# Substitutions in a minibinder against a DUF2170 family protein

The surface that this minibinder covered on its target, a DUF2170 family protein, consisted mostly of β-strands and their connecting loops, with aliphatic and aromatic side chains interspersed among polar and charged ones. The 68-residue starting design met it chiefly through its second and third helices.

Target sequence: MTTVSTPWAAQTLKTAIESCEDLLPGEFTCEALGESALEVTVEAAGDLKLYVGITGEQIVTSTLLWARDEQENPEGFEATMLRNHKELLPLCALGIKEINGREYYELFGSMSSRSVLASVITEFRTIANNAIEMAKDLHPSKQLAA

Starting binder sequence: SIKEIIEEILEQLPEDDDSYETVERILEIVDEDDDPDDEDEAAEFINLLFVLAPNNPSLKSLIFRFFS

The predicted pose of the binder on its target:
């Protein structure tokens, strides 16, 4: 029964998540935006927003962390993360995205739009957990640019 | 403003683009927001647009032109 899978669209993925019995209540609140985007709110992570794009054969999931200009020694931080990425960030990657002339760190992951639901849920949980841990251990709130 | 930019993107995006309706929905959310041009809120809306860029050359070109 696994010879061919149908690619997700935003609404079919939302419906599948809403029907999933293995989620905690309110774990993921999903808003489908047409067929190409899903906005996922993770209540337990301070209402963290995961932005999900479903385009062709790819699902990309992204969340913004903090601005690069808020980071102490950004080049050193980035070099450390790049060298240890595989060990520190399961199922996702740290990136830098320029938005309106300001650079932000983001966590993102990509997978096939034909991935089974369990894999998609694991991706969302893992990115959210990585974001929480990064915010606790690496967030610049104690390193404000003073 | 971010609303005006998204309106311009919709004017230039082919109406049969796979993500056209998705961008319309994003515009609706921006239009209902109390302060969509707040720096933090705008970054979130723009990041939401960026997740649509892979495998969509028309929309990607527009997003990068306005926000990158």
């Amino acid at each position: 029964m696994t010879t061919v899978s149908t690619p997700w669209a935003a609404q079919t993925l939302k419906t599948a998540i809403e029907s999933c019995e293995d989620l905690l209540p309110g774990e993921f609140t999903c808003e489908a935006l047409g067929e190409s985007a899903l906005e996922v709110t993770v209540e337990a992570a301070g209402d963290l927003k995961l932005y999900v794009g479903i385009t062709g054969e790819q699902i990309v999931t992204s969340t913004l962390l903090w601005a690069r200009d808020e980071q102490e020694n950004p080049e050193g931080f980035e070099a450390t993360m790049l060298r240890n990425h595989k060990e520190l960030l399961p199922l996702c990657a740290l990136g830098i995205k320029e938005i309106n002339g300001r650079e932000y760190y983001e966590l993102f992951g990509s997978m096939s739009s034909r991935s089974v639901l369990a894999s998609v849920i694991t991706e969302f949980r893992t990115i959210a957990n990585n974001a929480i841990e990064m915010a606790k251990d690496l967030h610049p709130s104690k390193q404000l640019a003073a | 403003s971010i609303k005006e930019i998204i309106e311009e993107i919709l004017e230039q995006l082919p109406e049969d683009d796979d993500s056209y309706e998705t961008v319309e929905r994003i515009l609706e959310i921006v239009d209902e927001d109390d302060d969509p041009d707040d720096e933090d809120e705008a970054a979130e809306f723009i990041n939401l647009l960026f997740v649509l860029a892979p495998n969509n050359p028309s929309l990607k070109s527009l997003i990068f032109r306005f926000f990158s």

All structures and outcomes described here were computed, and none was measured in a laboratory. Each candidate was made from, and compared with, the best design so far, termed the incumbent. Substitutions always refer to the binder.

## 1. E44Q and F67I

Predicted affinity fell sharply with E44Q and F67I. In the starting binder, Glu44 on helix 3 had packed against and hydrogen-bonded to target Tyr51, while Phe67 on helix 4 shared a backbone hydrogen bond with target Asn100. The candidate could not be placed reliably, leaving no new contacts to explain the loss.

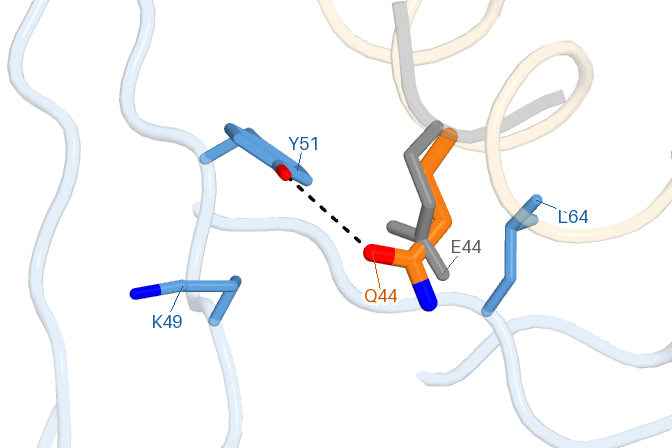
E44Q beside target Lys49, Tyr51 and Leu64, with the old side chain gray, the new one orange and target residues blue. In every panel, a dashed line is a polar contact in that particular model; some don't hold up in repeat predictions, and the text doesn't count them.

## 2. S19N and E44Q

Pairing S19N with E44Q had a strongly negative predicted effect. Binder Asn19 preserved the hydrogen bond to target Ser36. Gln44 lay against target Tyr51 and Leu64 but no longer hydrogen-bonded to the tyrosine, and binder Pro54 lost its backbone bond to target Thr55. Binder Glu21 also approached target Glu35, so repulsion may have compounded these losses.

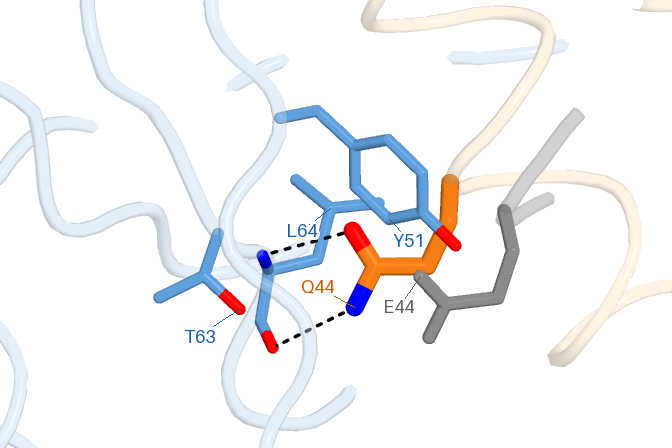
E44Q with target Tyr51, Thr63 and Leu64.

## 3. E44Q and F67A

With E44Q and F67A, predicted affinity decreased. Binder Ala67 kept the backbone bond to target Asn100, while Gln44 hydrogen-bonded to the backbone of target Leu64 instead of to Tyr51. Binder Ser19 and Thr22 both released target Ser36, which new contacts, including a salt bridge from binder Asp40 to target Arg102, apparently did not offset. The starting design remained the incumbent.

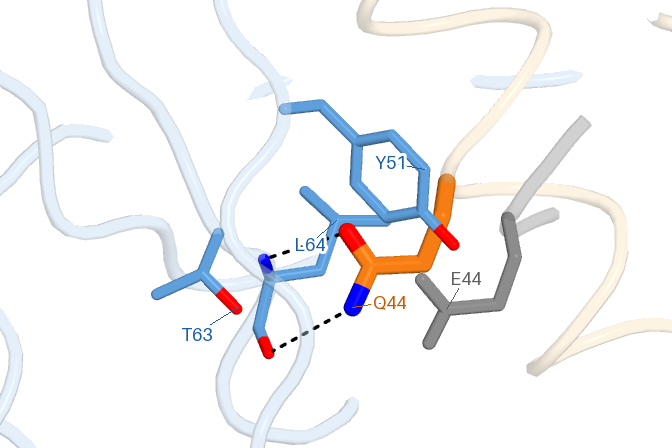
E44Q near target Tyr51, Thr63 and Leu64.

## 4. T22S, R25Q and N47L

Together, T22S, R25Q and N47L increased predicted affinity, and all three were carried forward. Binder Asn47 had hydrogen-bonded to target Ser62 and touched Leu64; leucine instead packed across target Tyr51, Ser62, Thr63 and Leu64, plausibly a better match for this partly nonpolar patch.

On helix 2, Ser22 gave up threonine's packing but kept its hydrogen bonds to the target backbone at Leu33 and Ser36, adding another at Glu35. Gln25 exchanged arginine's salt bridge with target Glu31 for a bond to the backbone of target Gly34. The three contributions could not be separated.

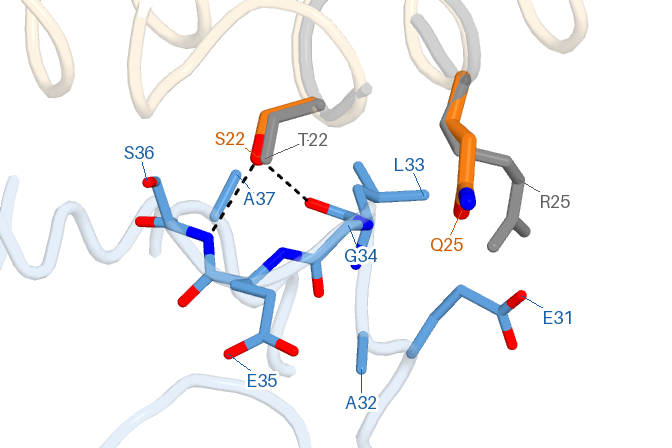
T22S and R25Q along the target segment from Glu31 to Ala37.

## 5. S19K and E44L

S19K with E44L produced a large decrease in predicted affinity. No dependable complex emerged. Leucine cannot reproduce the hydrogen bond from binder Glu44 to target Tyr51, and lysine may be too long to replace serine beside target Ser36, but both explanations are inferences.

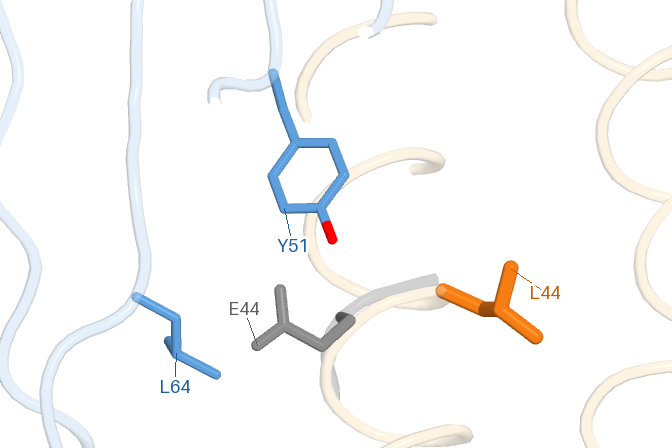
E44L laid onto the incumbent's pose, with target Tyr51 and Leu64.

## 6. A43I, I46R and P54L

The predicted effect of A43I, I46R and P54L was strongly negative. In the incumbent, Ala43 and Ile46 rested on target Ile99, Ala43 also met target Tyr104, and the Pro54 backbone bonded to target Thr55. The candidate's placement was uncertain; added bulk, a charge beside a hydrophobic residue or a loosened loop could each have contributed.

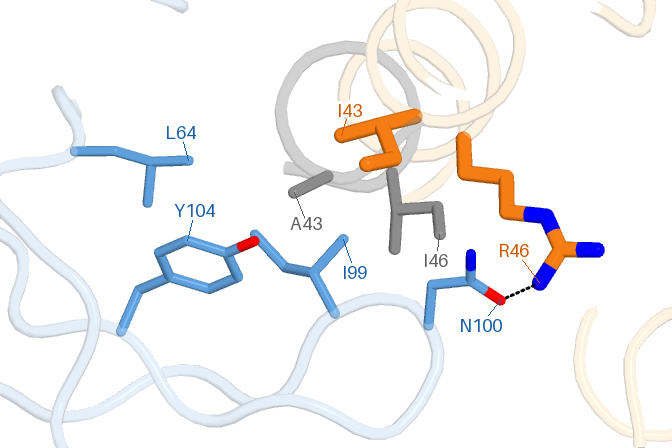
A43I and I46R with target Leu64, Ile99, Asn100 and Tyr104.

## 7. D18K and E39N

Introducing D18K and E39N lowered predicted affinity. Binder Lys18 retained the backbone hydrogen bond to target Ser36. Binder Glu39, however, had formed a salt bridge with target Arg102, whereas the shorter, neutral asparagine only grazed target Tyr104. Loss of that charge pair was the likelier cause.

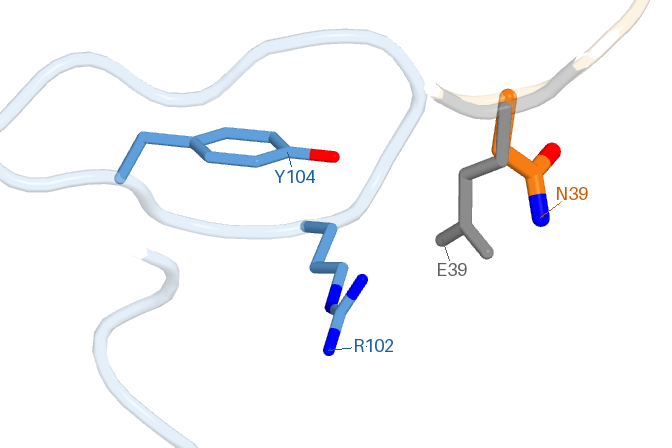
E39N with target Arg102 and Tyr104.

## 8. L48F and S68Q

The predicted effect of L48F and S68Q was positive, and this candidate became the incumbent. Binder Leu48 had contacted target Leu33 and Tyr51; phenylalanine kept both and extended to target Ala37, Leu38 and Glu39, suggesting that its broad ring covered the strands more completely. At the binder's C-terminus, Gln68 hydrogen-bonded to the backbone of target Glu98, which serine had scarcely reached. Either substitution could have supplied the gain.

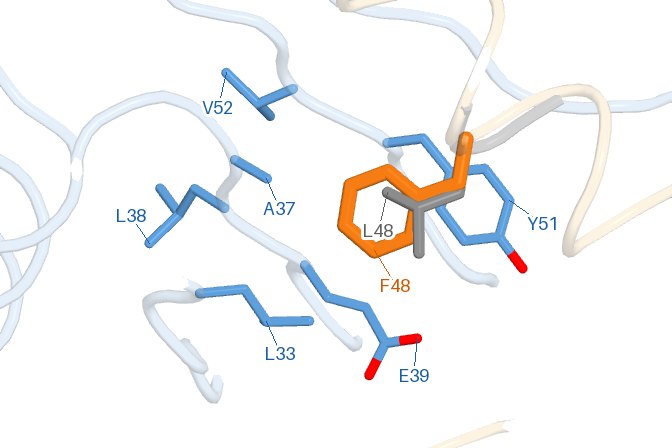
L48F among target Leu33, Ala37, Leu38, Glu39, Tyr51 and Val52.

## 9. E44R and F48Y

Predicted affinity dropped steeply on combining E44R and F48Y. Both original residues had packed against target Tyr51, and the candidate had no trustworthy orientation. Arginine reverses the charge and lengthens the side chain, while tyrosine adds a hydroxyl that is costly to bury unpaired; either might have disturbed this patch.

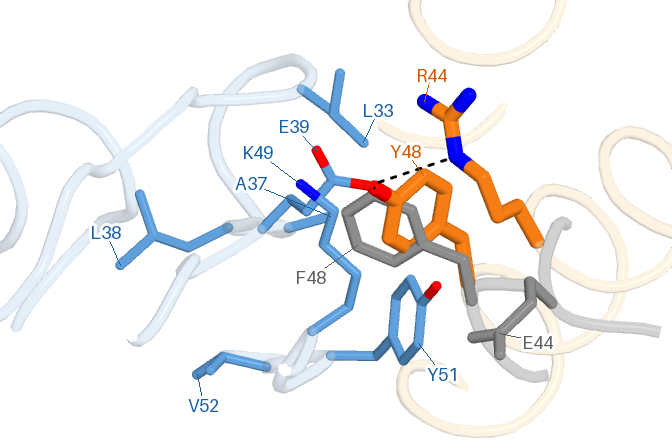
F48Y and E44R with target residues including Leu33, Ala37, Lys49 and Tyr51.

## 10. F48L, F50Y and V51A

F48L, F50Y and V51A greatly decreased predicted affinity. Binder Tyr50 lay on target Lys97 as phenylalanine had, but Leu48 reached only target Ala37 and Tyr51. Ala51 merely brushed target Tyr51, Gly53 and Val60, against which valine had packed. Shrinking two nearby hydrophobic side chains probably left the centre of the interface underfilled.

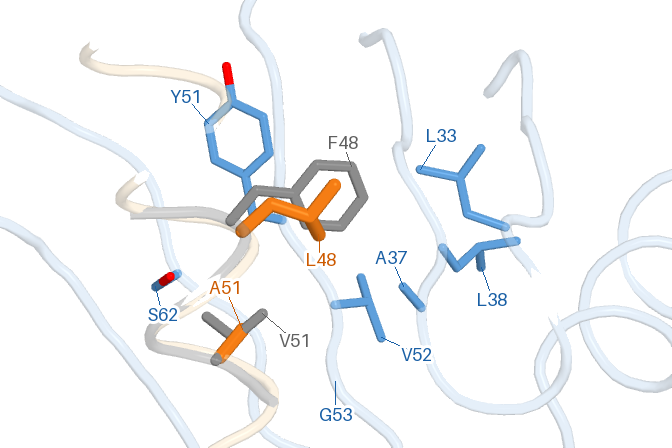
F48L and V51A with target residues including Leu33, Ala37, Tyr51 and Gly53.

## 11. Q25D, E44N and F50S

Predicted affinity was essentially unchanged by Q25D, E44N and F50S, and the incumbent was retained. Binder Asp25 and Asn44 reproduced their predecessors' hydrogen bonds, to the backbone of target Gly34 and to Tyr51 respectively. Ser50 largely withdrew from target Lys97, and some peripheral contacts lapsed. The ring at position 50 thus appeared dispensable, although new packing between binder Leu47 and target Glu106 may have compensated.

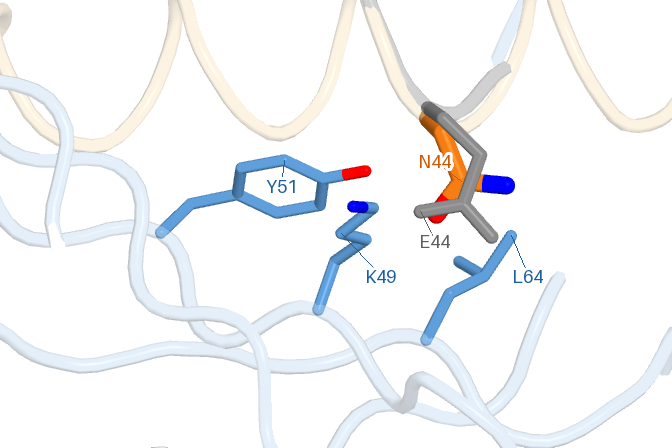
E44N with target Lys49, Tyr51 and Leu64.

## 12. Q25K and F48I

A strongly negative predicted effect followed Q25K and F48I. Binder Lys25 stayed against target Leu33 but lost the bond to Gly34. Ile48 kept target Leu33 and Tyr51 while surrendering Ala37, Leu38 and Glu39, again suggesting that an aliphatic side chain lacked the ring's reach. Binder Glu21 also moved near the like-charged target Glu35.

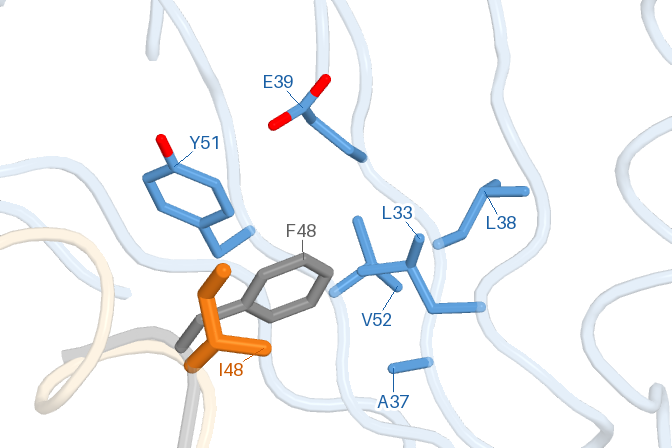
F48I among target Leu33, Ala37, Leu38, Glu39, Tyr51 and Val52.

## 13. D18L and E39Q

With D18L and E39Q, predicted affinity decreased substantially. The incumbent's Asp18 had bonded through its backbone to target Ser36, and its Glu39 had paired with target Arg102. The new complex was too uncertain to interpret, but the outcome agreed with candidate 7 in suggesting a need for the salt bridge. Both candidates also replaced Asp18, however, so its role remained open.

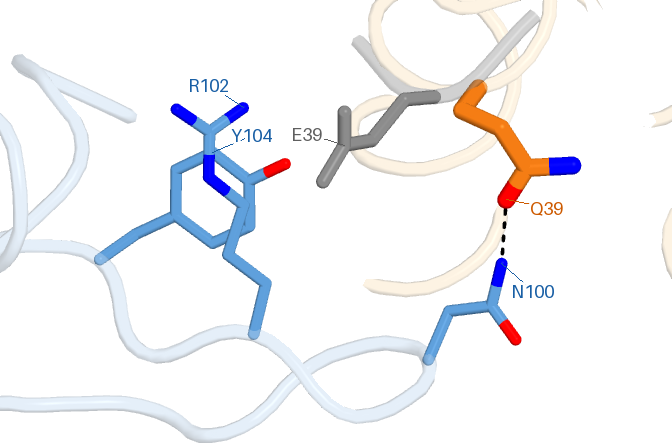
E39Q with target Asn100, Arg102 and Tyr104.

## 14. A43V and F67Y

A43V and F67Y had a negative predicted effect. Binder Val43 met target Ile99 and Tyr104 as alanine had, and Tyr67, like the incumbent's phenylalanine, hardly engaged the target. Binder Glu39 gained a hydrogen bond to target Tyr104 but stopped packing against Arg102, and binder Gln68 lost its bond to target Glu98. Valine may have displaced its neighbours, though the contacts gave no clear explanation.

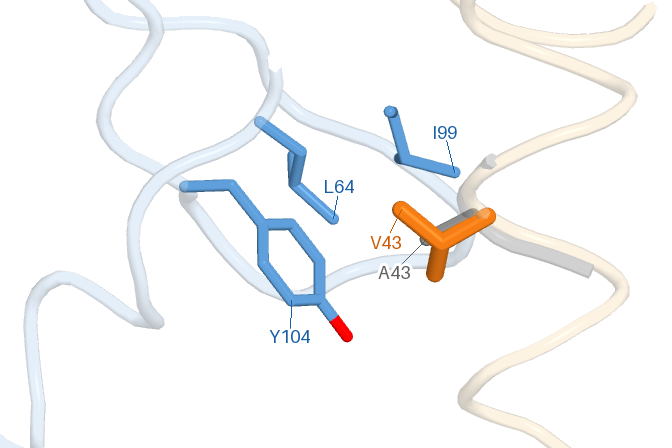
A43V with target Leu64, Ile99 and Tyr104.

## 15. I29W and V51F

Substituting I29W and V51F reduced predicted affinity severely. Binder Ile29 had rested on target Leu33, and Val51 on target Tyr51, Gly53 and Val60. No credible arrangement was obtained for the candidate, possibly because large rings could not fit where these compact side chains already met the target.

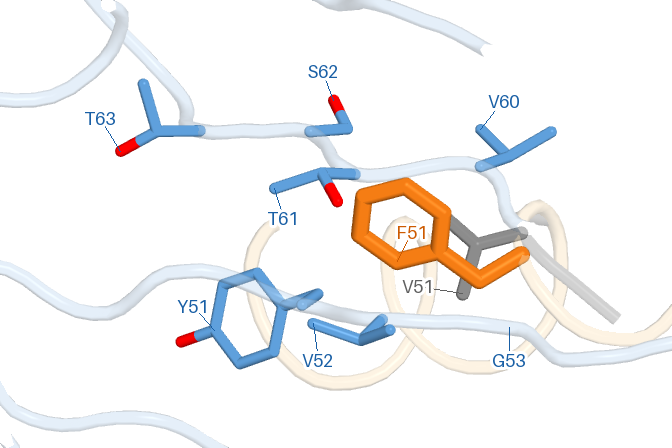
V51F laid onto the incumbent's pose, with target residues including Tyr51, Gly53, Val60 and Ser62.

## 16. I5S and E44Q

Predicted affinity increased with I5S and E44Q, and both were kept. Neither isoleucine nor serine at binder position 5 made a persistent target contact. Gln44 preserved glutamate's hydrogen bond to target Tyr51 and its packing against Tyr51 and Leu64, while binder Gln68 traded its bond to target Glu98 for packing. These contacts did not explain the gain. E44Q had accompanied losses in candidates 1 to 3, so its effect may depend on context, or its earlier partners may have been responsible.

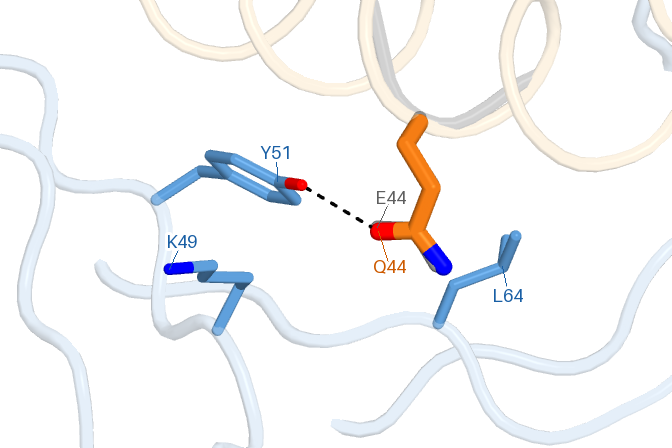
E44Q beside target Lys49, Tyr51 and Leu64.

## The resulting design and the target's preferences

Candidate 16 was the best design overall, with predicted affinity far above that of the start. It carried I5S, T22S, R25Q, E44Q, N47L, L48F and S68Q.

Final binder sequence: SIKESIEEILEQLPEDDDSYESVEQILEIVDEDDDPDDEDEAAQFILFLFVLAPNNPSLKSLIFRFFQ

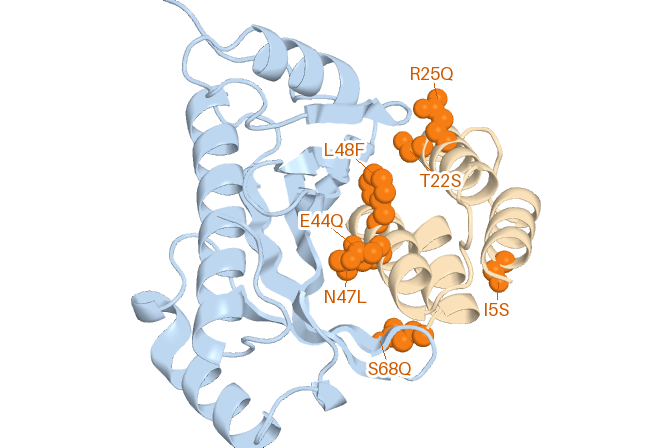
The final complex, with the target pale blue, the binder pale orange and side chains that differ from the start as orange spheres.

Because substitutions always came in groups, preferences at single positions remain inferences. The predictions favored a hydrophobic centre on binder helix 3, with Leu47, Phe48 and Val51 gathered around target Tyr51. Beside it, they favored a polar residue at position 44 able to hydrogen-bond to that tyrosine, a small Ala43 and nonpolar Ile46 against target Ile99, and an acidic residue at position 39 facing target Arg102. On helix 2, they favored polar side chains at positions 22 and 25 that bond to the target backbone between Leu33 and Ala37. Binder position 50 appeared more tolerant.

The changes to avoid, according to these predictions, were replacing the binder's Phe48 with an aliphatic residue or tyrosine, shrinking or enlarging Val51, adding bulk at position 29 or 43, placing leucine or arginine at 44, introducing a positive charge at 25 or 46, and removing the acidic side chains at 18 and 39 together.